Biochemist: What is the target, and where does the binder sit?

Structural biologist: The target is the plasmid stabilization protein ParE. The binder, a nanobody, is modelled against a mostly helical surface with a short stretch of strand, where hydrophobic side chains mix with charged ones. Every structure and binding effect here is a computed estimate, not a measurement.

Biochemist: The target sequence is: MLRLSRAARADLQQVYLQGLELFGSCQADDYIEGLFAKLDLLADFPRLGAARPELSADAHVIFYKSHAILYRIDDADVFVRRIRHALEDWQSDATGVGSSDERSEP

The starting nanobody, numbered sequentially rather than by an antibody scheme, is: DVQLVESGGGLVQAGGSLRLSCAASGFTLSNYAMYWGRQAPGKGREWVSGIWPRYGLTAYASSVKGRFTISRDNAKNTLYLQMNNLKPEDTALYYCARGPSGPKSEGDFDYWGQGTQVTVSS

Predicted starting complex, target first:
């Protein structure tokens, strides 16, 4: 089972809206559908991403094209914390998200 | 045959509300990304809102966010746009569209309806 944090859900919306603005609806749709497929795959195989304990004890990262998906694994469930553009300093964003912010997800 | 039929437009005073409907036939609406777009006189088409079949994703153009709500009723195979706090700049022909399906698609929108006119008086 895969769940999105409140921040990750907002990140996902921004992925689409930015793609729409820059490239138009056809390319934005293709991108978001591929991102959905990556999330589905991650839900089935939670350990596909690389462990990143330097970011946090349970941090994992997997990439879809231009975006890093930051997540953790809770009893075989995937909890996605952020979806950030790979050219941004997403590692700095990840270090600001400790376990104390867990209660804010939907 | 794929068909999209919009309804619910009309004349409304600024600050008012309308609910647009888009009845779909020939396909299962909930399996596709679905969009609302609009076209004001003398302008190109503008993307307004979208709803996706996965992860509860919805999105809105910045000009309508917080005022418009996209939804669907799967039992009726119908897409909706609830428009609140309408402004004169919202005056346009509103249409629904089915987004591309699968990894390959021809063009931006596969299918779109004839549209329903929304006119907001000041």
């Amino acid at each position: 089972m895969l769940r999105l944090s409140r921040a990750a859900r907002a990140d996902l919306q921004q992925v689409y809206l930015q793609g729409l603005e820059l490239f138009g609806s056809c390319q934005a749709d293709d991108y978001i559908e591929g991102l959905f497929a990556k999330l589905d795959l991650l839900a089935d195989f939670p350990r596909l991403g690389a462990a990143r304990p330097e970011l946090s004890a349970d941090a994992h990262v997997i990439f879809y094209k231009s975006h890093a998906i930051l997540y953790r694994i809770d009893d075989a469930d995937v909890f996605v914390r952020r979806i950030r553009h790979a050219l941004e300093d997403w590692q700095s964003d990840a270090t600001g998200v400790g376990s104390s912010d867990e209660r804010s997800e939907p | 045959d794929v068909q999209l039929v919009e309804s619910g437009g009309g004349l409304v005073q600024a600050g008012g509300s309308l609910r647009l409907s888009c009845a779909a036939s020939g396909f299962t609406l909930s399996n596709y990304a679905m969009y609302w777009g609009r076209q004001a006189p003398g302008k190109g088409r503008e993307w307004v809102s979208g709803i996706w079949p996965r992860y509860g994703l919805t999105a809105y153009a910045s000009s309508v966010k917080g005022r418009f709500t996209i939804s669907r009723d799967n039992a009726k195979n119908t897409l909706y746009l609830q428009m609140n706090n309408l402004k004169p700049e919202d005056t346009a022909l509103y249409y629904c569209a089915r987004g591309p399906s699968g990894p390959k698609s021809e063009g931006d929108f596969d299918y779109w309806g004839q549209g329903t006119q929304v006119t907001v008086s000041s």

What's the binding verdict on Y55R?

Structural biologist: Unfavorable: much weaker predicted binding. The binder's Tyr55, in CDR2, lies against target Leu2, Leu4, Phe36 and Leu39, and hydrogen-bonds to Asp40 and, through backbone, Arg9. The mutant cannot be placed reliably, perhaps because a charge suits that oily patch poorly.

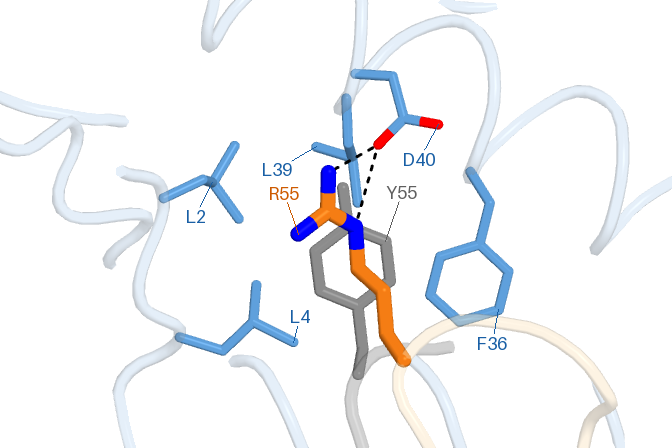
Y55R, with the old side chain gray, the new one orange, and target Leu2, Leu4, Phe36, Leu39 and Asp40 blue. Dashes in these pictures mark polar contacts in a single prediction; the description keeps to bonds found in a majority of the models.

Biochemist: Is the P100G mutant predicted to be the better binder?

Structural biologist: No, predicted comparable, so it is not kept. Pro100 in CDR3 rests on target Asp29, while glycine makes a backbone hydrogen bond there. The binder's Trp52 also loses touch with target Ile32. The proline ring seems dispensable.

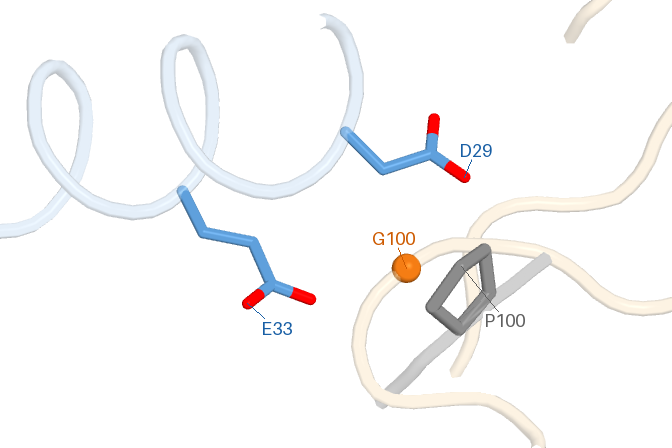
P100G near target Asp29 and Glu33, with the old binder laid onto the new pose.

Biochemist: Would you expect Y55R with P100L to help engage the target?

Structural biologist: No, I expect them to hinder engagement severely. The pair removes the tyrosine from the hydrophobic patch and the proline from target Asp29, and no dependable pose emerges. Y55R alone is similarly damaging, so the leucine's effect is unknown.

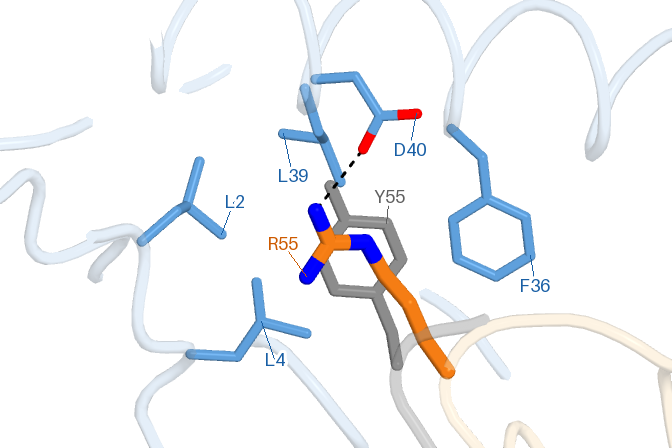
Y55R in the double mutant, with target Leu2, Leu4, Phe36, Leu39 and Asp40.

Biochemist: What happens when the binder carries R54Y?

Structural biologist: Predicted binding deteriorates. Arg54 in CDR2 leans on target Phe36 and forms a salt bridge with Asp40. The mutant's placement is uncertain, but a bulky, rigid ring may fit badly here.

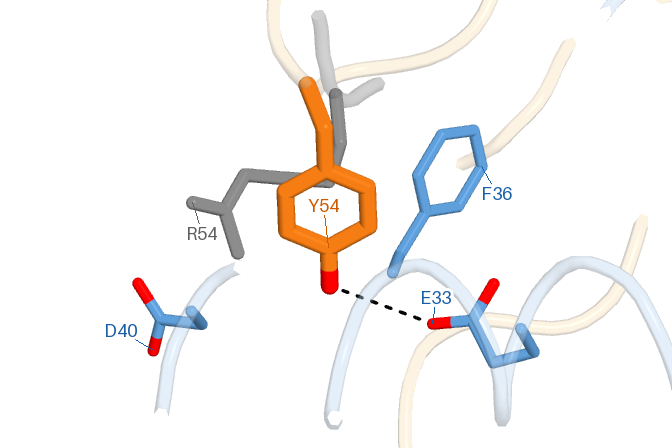
R54Y beside target Glu33, Phe36 and Asp40.

Biochemist: What's the verdict on Y55F?

Structural biologist: Indifferent: no real change predicted, and the starting design remains the current lead. Phenylalanine keeps the hydrophobic contacts and the backbone bond to target Arg9. The bond to target Asp40 goes, and binder Trp52 and Leu57 lose contact with target Ile32. Apparently the ring matters more than its hydroxyl.

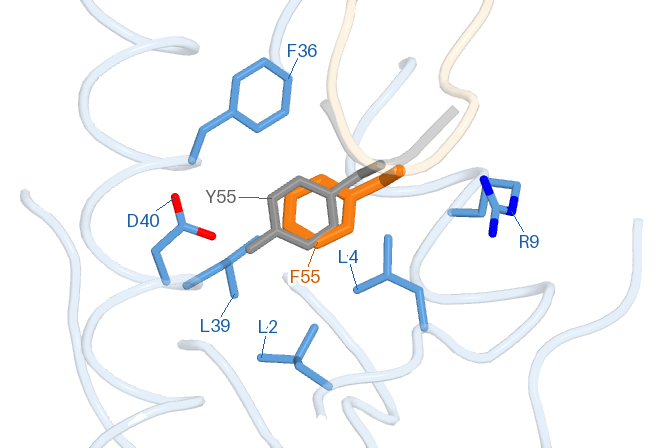
Y55F among target Leu2, Leu4, Arg9, Phe36, Leu39 and Asp40.

Biochemist: Is W52F predicted to bind better?

Structural biologist: No, predicted far worse. Trp52 in CDR2 spans target Tyr16, Ile32 and Phe36. Phenylalanine yields no trustworthy pose, possibly because its smaller ring cannot cover that surface.

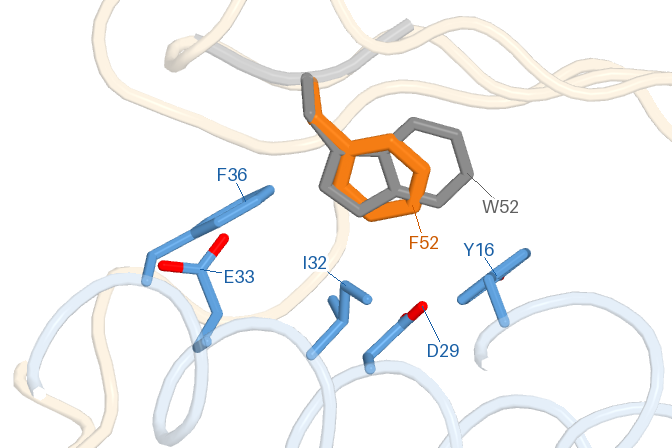
W52F with target Tyr16, Asp29, Ile32, Glu33 and Phe36.

Biochemist: Would you expect Y55D to help?

Structural biologist: No, it is expected to hinder engagement greatly, and the pose becomes uncertain. Aspartate removes the ring from the target's leucines and would probably put a negative charge near target Asp40.

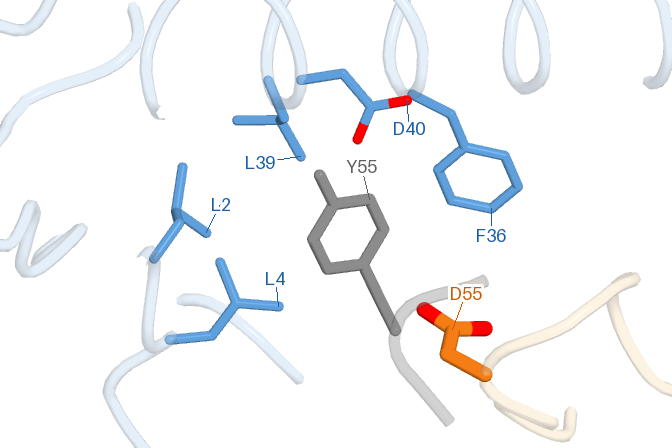
Y55D laid onto the earlier design's pose, with target Leu2, Leu4, Phe36, Leu39 and Asp40.

Biochemist: What happens to binding with D108I?

Structural biologist: It deteriorates in the prediction. Asp108 in CDR3 has no consistent partner on the target, whereas isoleucine touches target Cys26. That added contact doesn't explain the decline.

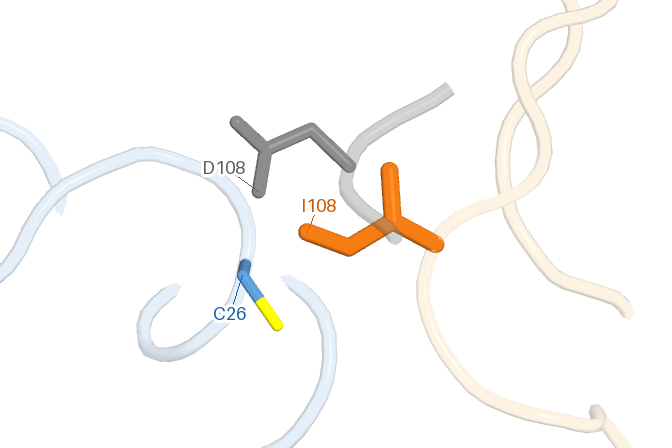
D108I near target Cys26, with the old binder laid onto the new pose.

Biochemist: And the verdict on Y55L?

Structural biologist: Unfavorable: much weaker computed binding, with no reliable placement. Leucine is hydrophobic, so greasiness alone seems insufficient. The patch around target Phe36 probably needs the reach and flat face of an aromatic ring.

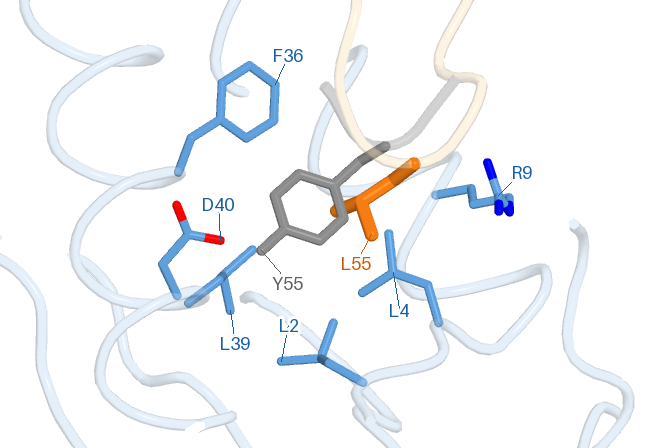
Y55L with target Leu2, Leu4, Arg9, Phe36, Leu39 and Asp40.

Biochemist: Is the mutant with R54T and T58A predicted to be better?

Structural biologist: No, predicted far worse. In the current lead, Arg54 meets target Phe36 and Asp40, and Thr58, also in CDR2, makes a backbone hydrogen bond to target Gln13. The mutant has no credible pose, and neither change can be blamed separately.

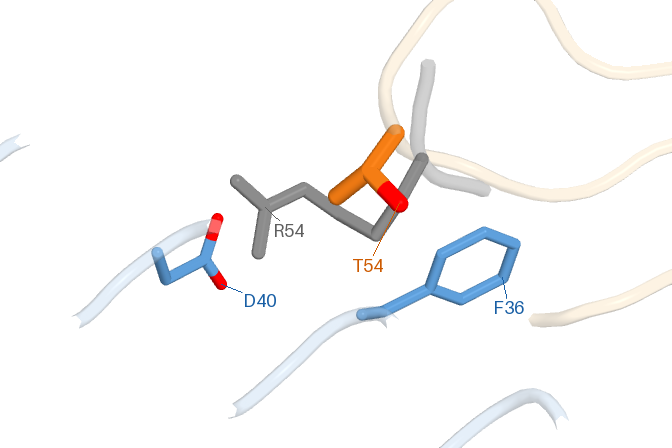
R54T beside target Phe36 and Asp40.

Biochemist: Would you expect S101Y to help?

Structural biologist: Yes, it is predicted to help, and it becomes the current lead. Ser101 in CDR3 only grazes target Glu33. Tyrosine lies along target Asp29, Asp30 and Glu33 and hydrogen-bonds to Asp30, so its longer reach plausibly explains the gain. Elsewhere, binder Gly56 gains a backbone bond to target Arg9, and binder Trp52 loses target Ile32.

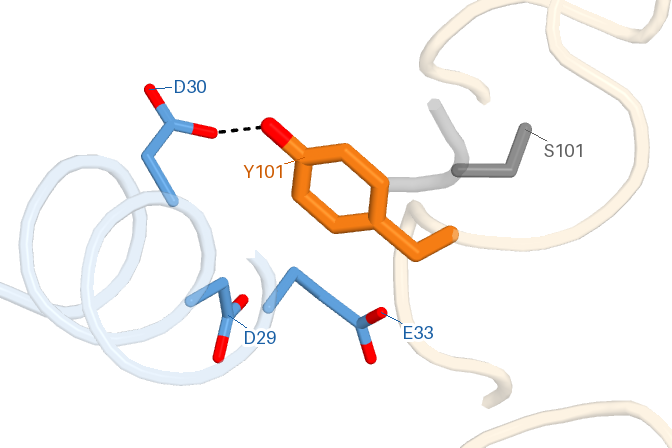
S101Y with target Asp29, Asp30 and Glu33.

Biochemist: What happens when this lead carries W52F?

Structural biologist: Modelled binding deteriorates sharply, again without a reliable pose. Here the binder's Trp52 touches only target Tyr16 and Phe36, yet its large ring still appears necessary.

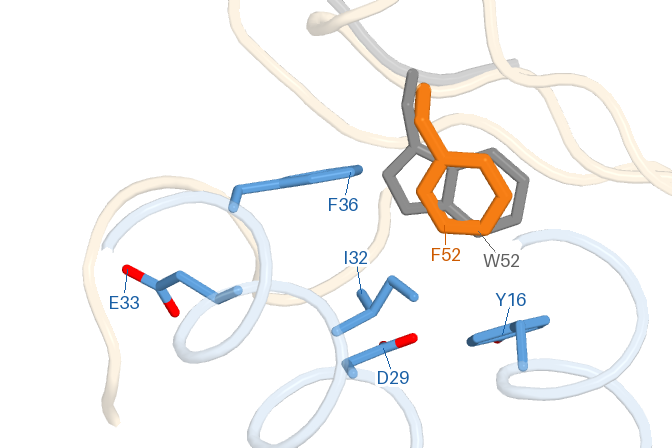
W52F in the Tyr101 binder, with target Tyr16, Asp29, Ile32, Glu33 and Phe36.

Biochemist: What's the verdict on Y35K together with L57F?

Structural biologist: Favorable: stronger predicted binding, and both are carried forward. In CDR1, Lys35 replaces tyrosine's hydrogen bond to target Asp29 with a salt bridge. In CDR2, Phe57 keeps leucine's contacts with target Leu12, Gln13 and Phe36 and adds Tyr16 and Ile32. Binder Trp52 regains target Ile32, while binder Gly56 loses its bond to target Arg9. Charge pairing, fuller packing or both could be responsible.

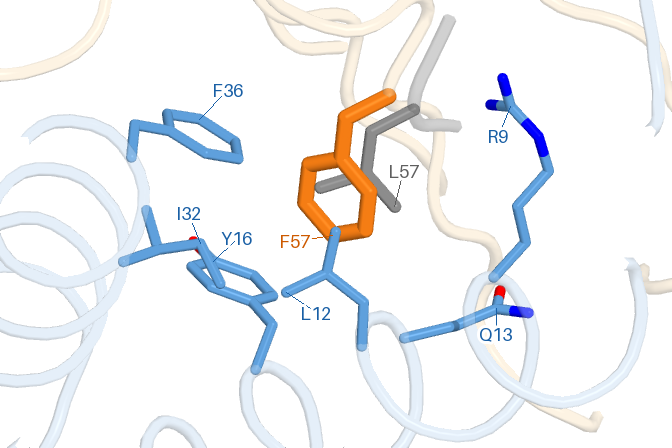
L57F among target Arg9, Leu12, Gln13, Tyr16, Ile32 and Phe36.

Biochemist: Is R54N predicted to be the better binder here?

Structural biologist: Yes, predicted better, making it the current lead. Asn54 stays against target Phe36 but gives up the salt bridge to Asp40, while the binder's framework Lys65 gains a hydrogen bond to target Gln13. The bridge seems unnecessary, though the contacts don't fully explain the gain. Tyrosine, and threonine in a double mutant, fare poorly in the starting design, so not just any replacement can be assumed to work.

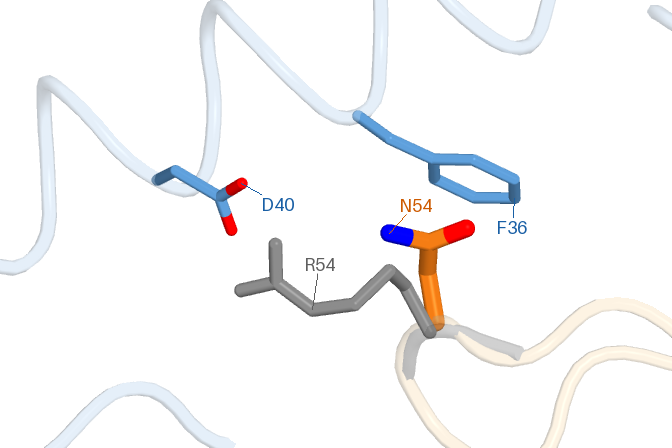
R54N beside target Phe36 and Asp40.

Biochemist: Would you expect the reversal, K35Y, to help?

Structural biologist: No, it is expected to hinder engagement, so Lys35 stays. The salt bridge to target Asp29 reverts to a hydrogen bond, and binder Lys65 loses target Gln13. This isolates position 35 and suggests that its positive charge contributes in its own right.

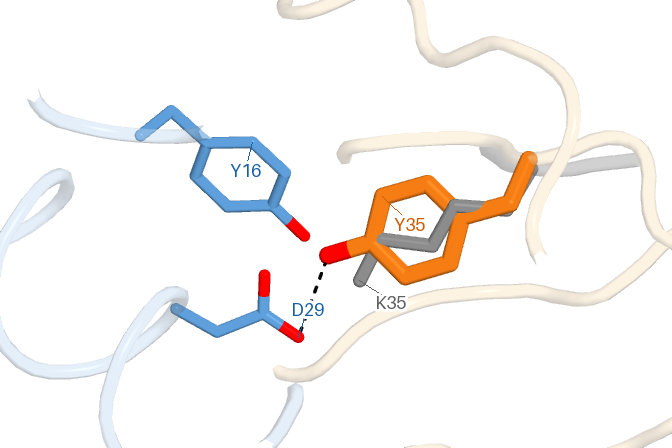
K35Y with target Tyr16 and Asp29.

Biochemist: What happens when the current lead carries Y55R?

Structural biologist: Predicted binding deteriorates, so Tyr55 stays. This time arginine has a defined pose: it touches target Leu2 and Phe36, hydrogen-bonds to the Leu2 backbone, keeps the backbone bond to Arg9 and forms a salt bridge with Asp40. However, it misses target Leu4 and Leu39, and binder Trp52 loses target Phe36. The new polar contacts apparently cannot repay the lost packing.

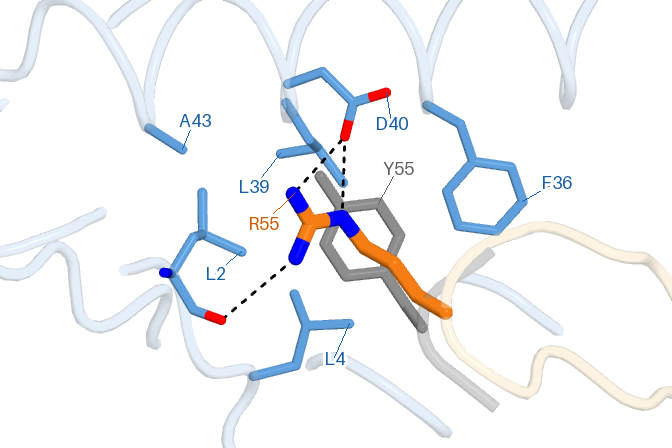
Y55R with target Leu2, Leu4, Phe36, Leu39, Asp40 and Ala43.

Biochemist: Which design comes out best overall?

Structural biologist: The one carrying Y35K, R54N, L57F and S101Y. It is predicted to bind far better than the start, with a confidently modelled interface.

Its sequence is: DVQLVESGGGLVQAGGSLRLSCAASGFTLSNYAMKWGRQAPGKGREWVSGIWPNYGFTAYASSVKGRFTISRDNAKNTLYLQMNNLKPEDTALYYCARGPYGPKSEGDFDYWGQGTQVTVSS

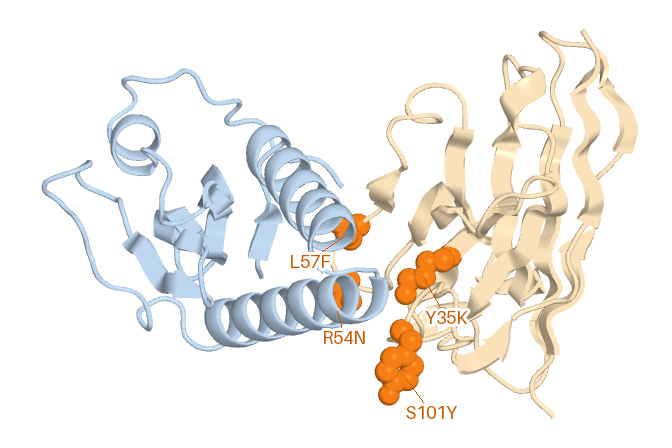
The whole final complex, with the target pale blue, the binder pale orange and the side chains that differ from the start as orange spheres.

Biochemist: So what does this target want from a binder?

Structural biologist: The predictions favor an aromatic core in CDR2, gathered around target Phe36. That means tryptophan at 52 and tyrosine at 55, where phenylalanine does about as well. Phe57 fits alongside them, although its benefit is never isolated. Framework Trp47 covers target Tyr16, Leu17 and Leu20, but no mutant tests it.

Around that core, they favor lysine at 35 to pair with target Asp29, asparagine at 54, and tyrosine at 101. In the final model Tyr101 rests on target Cys26 rather than the acidic residues, so its exact partner is uncertain.

They disfavor shrinking Trp52 to phenylalanine, placing tyrosine at 54 or isoleucine at 108, and combining R54T with T58A. At 55, they argue against trading the ring for leucine or a charged side chain, even one that offers a salt bridge.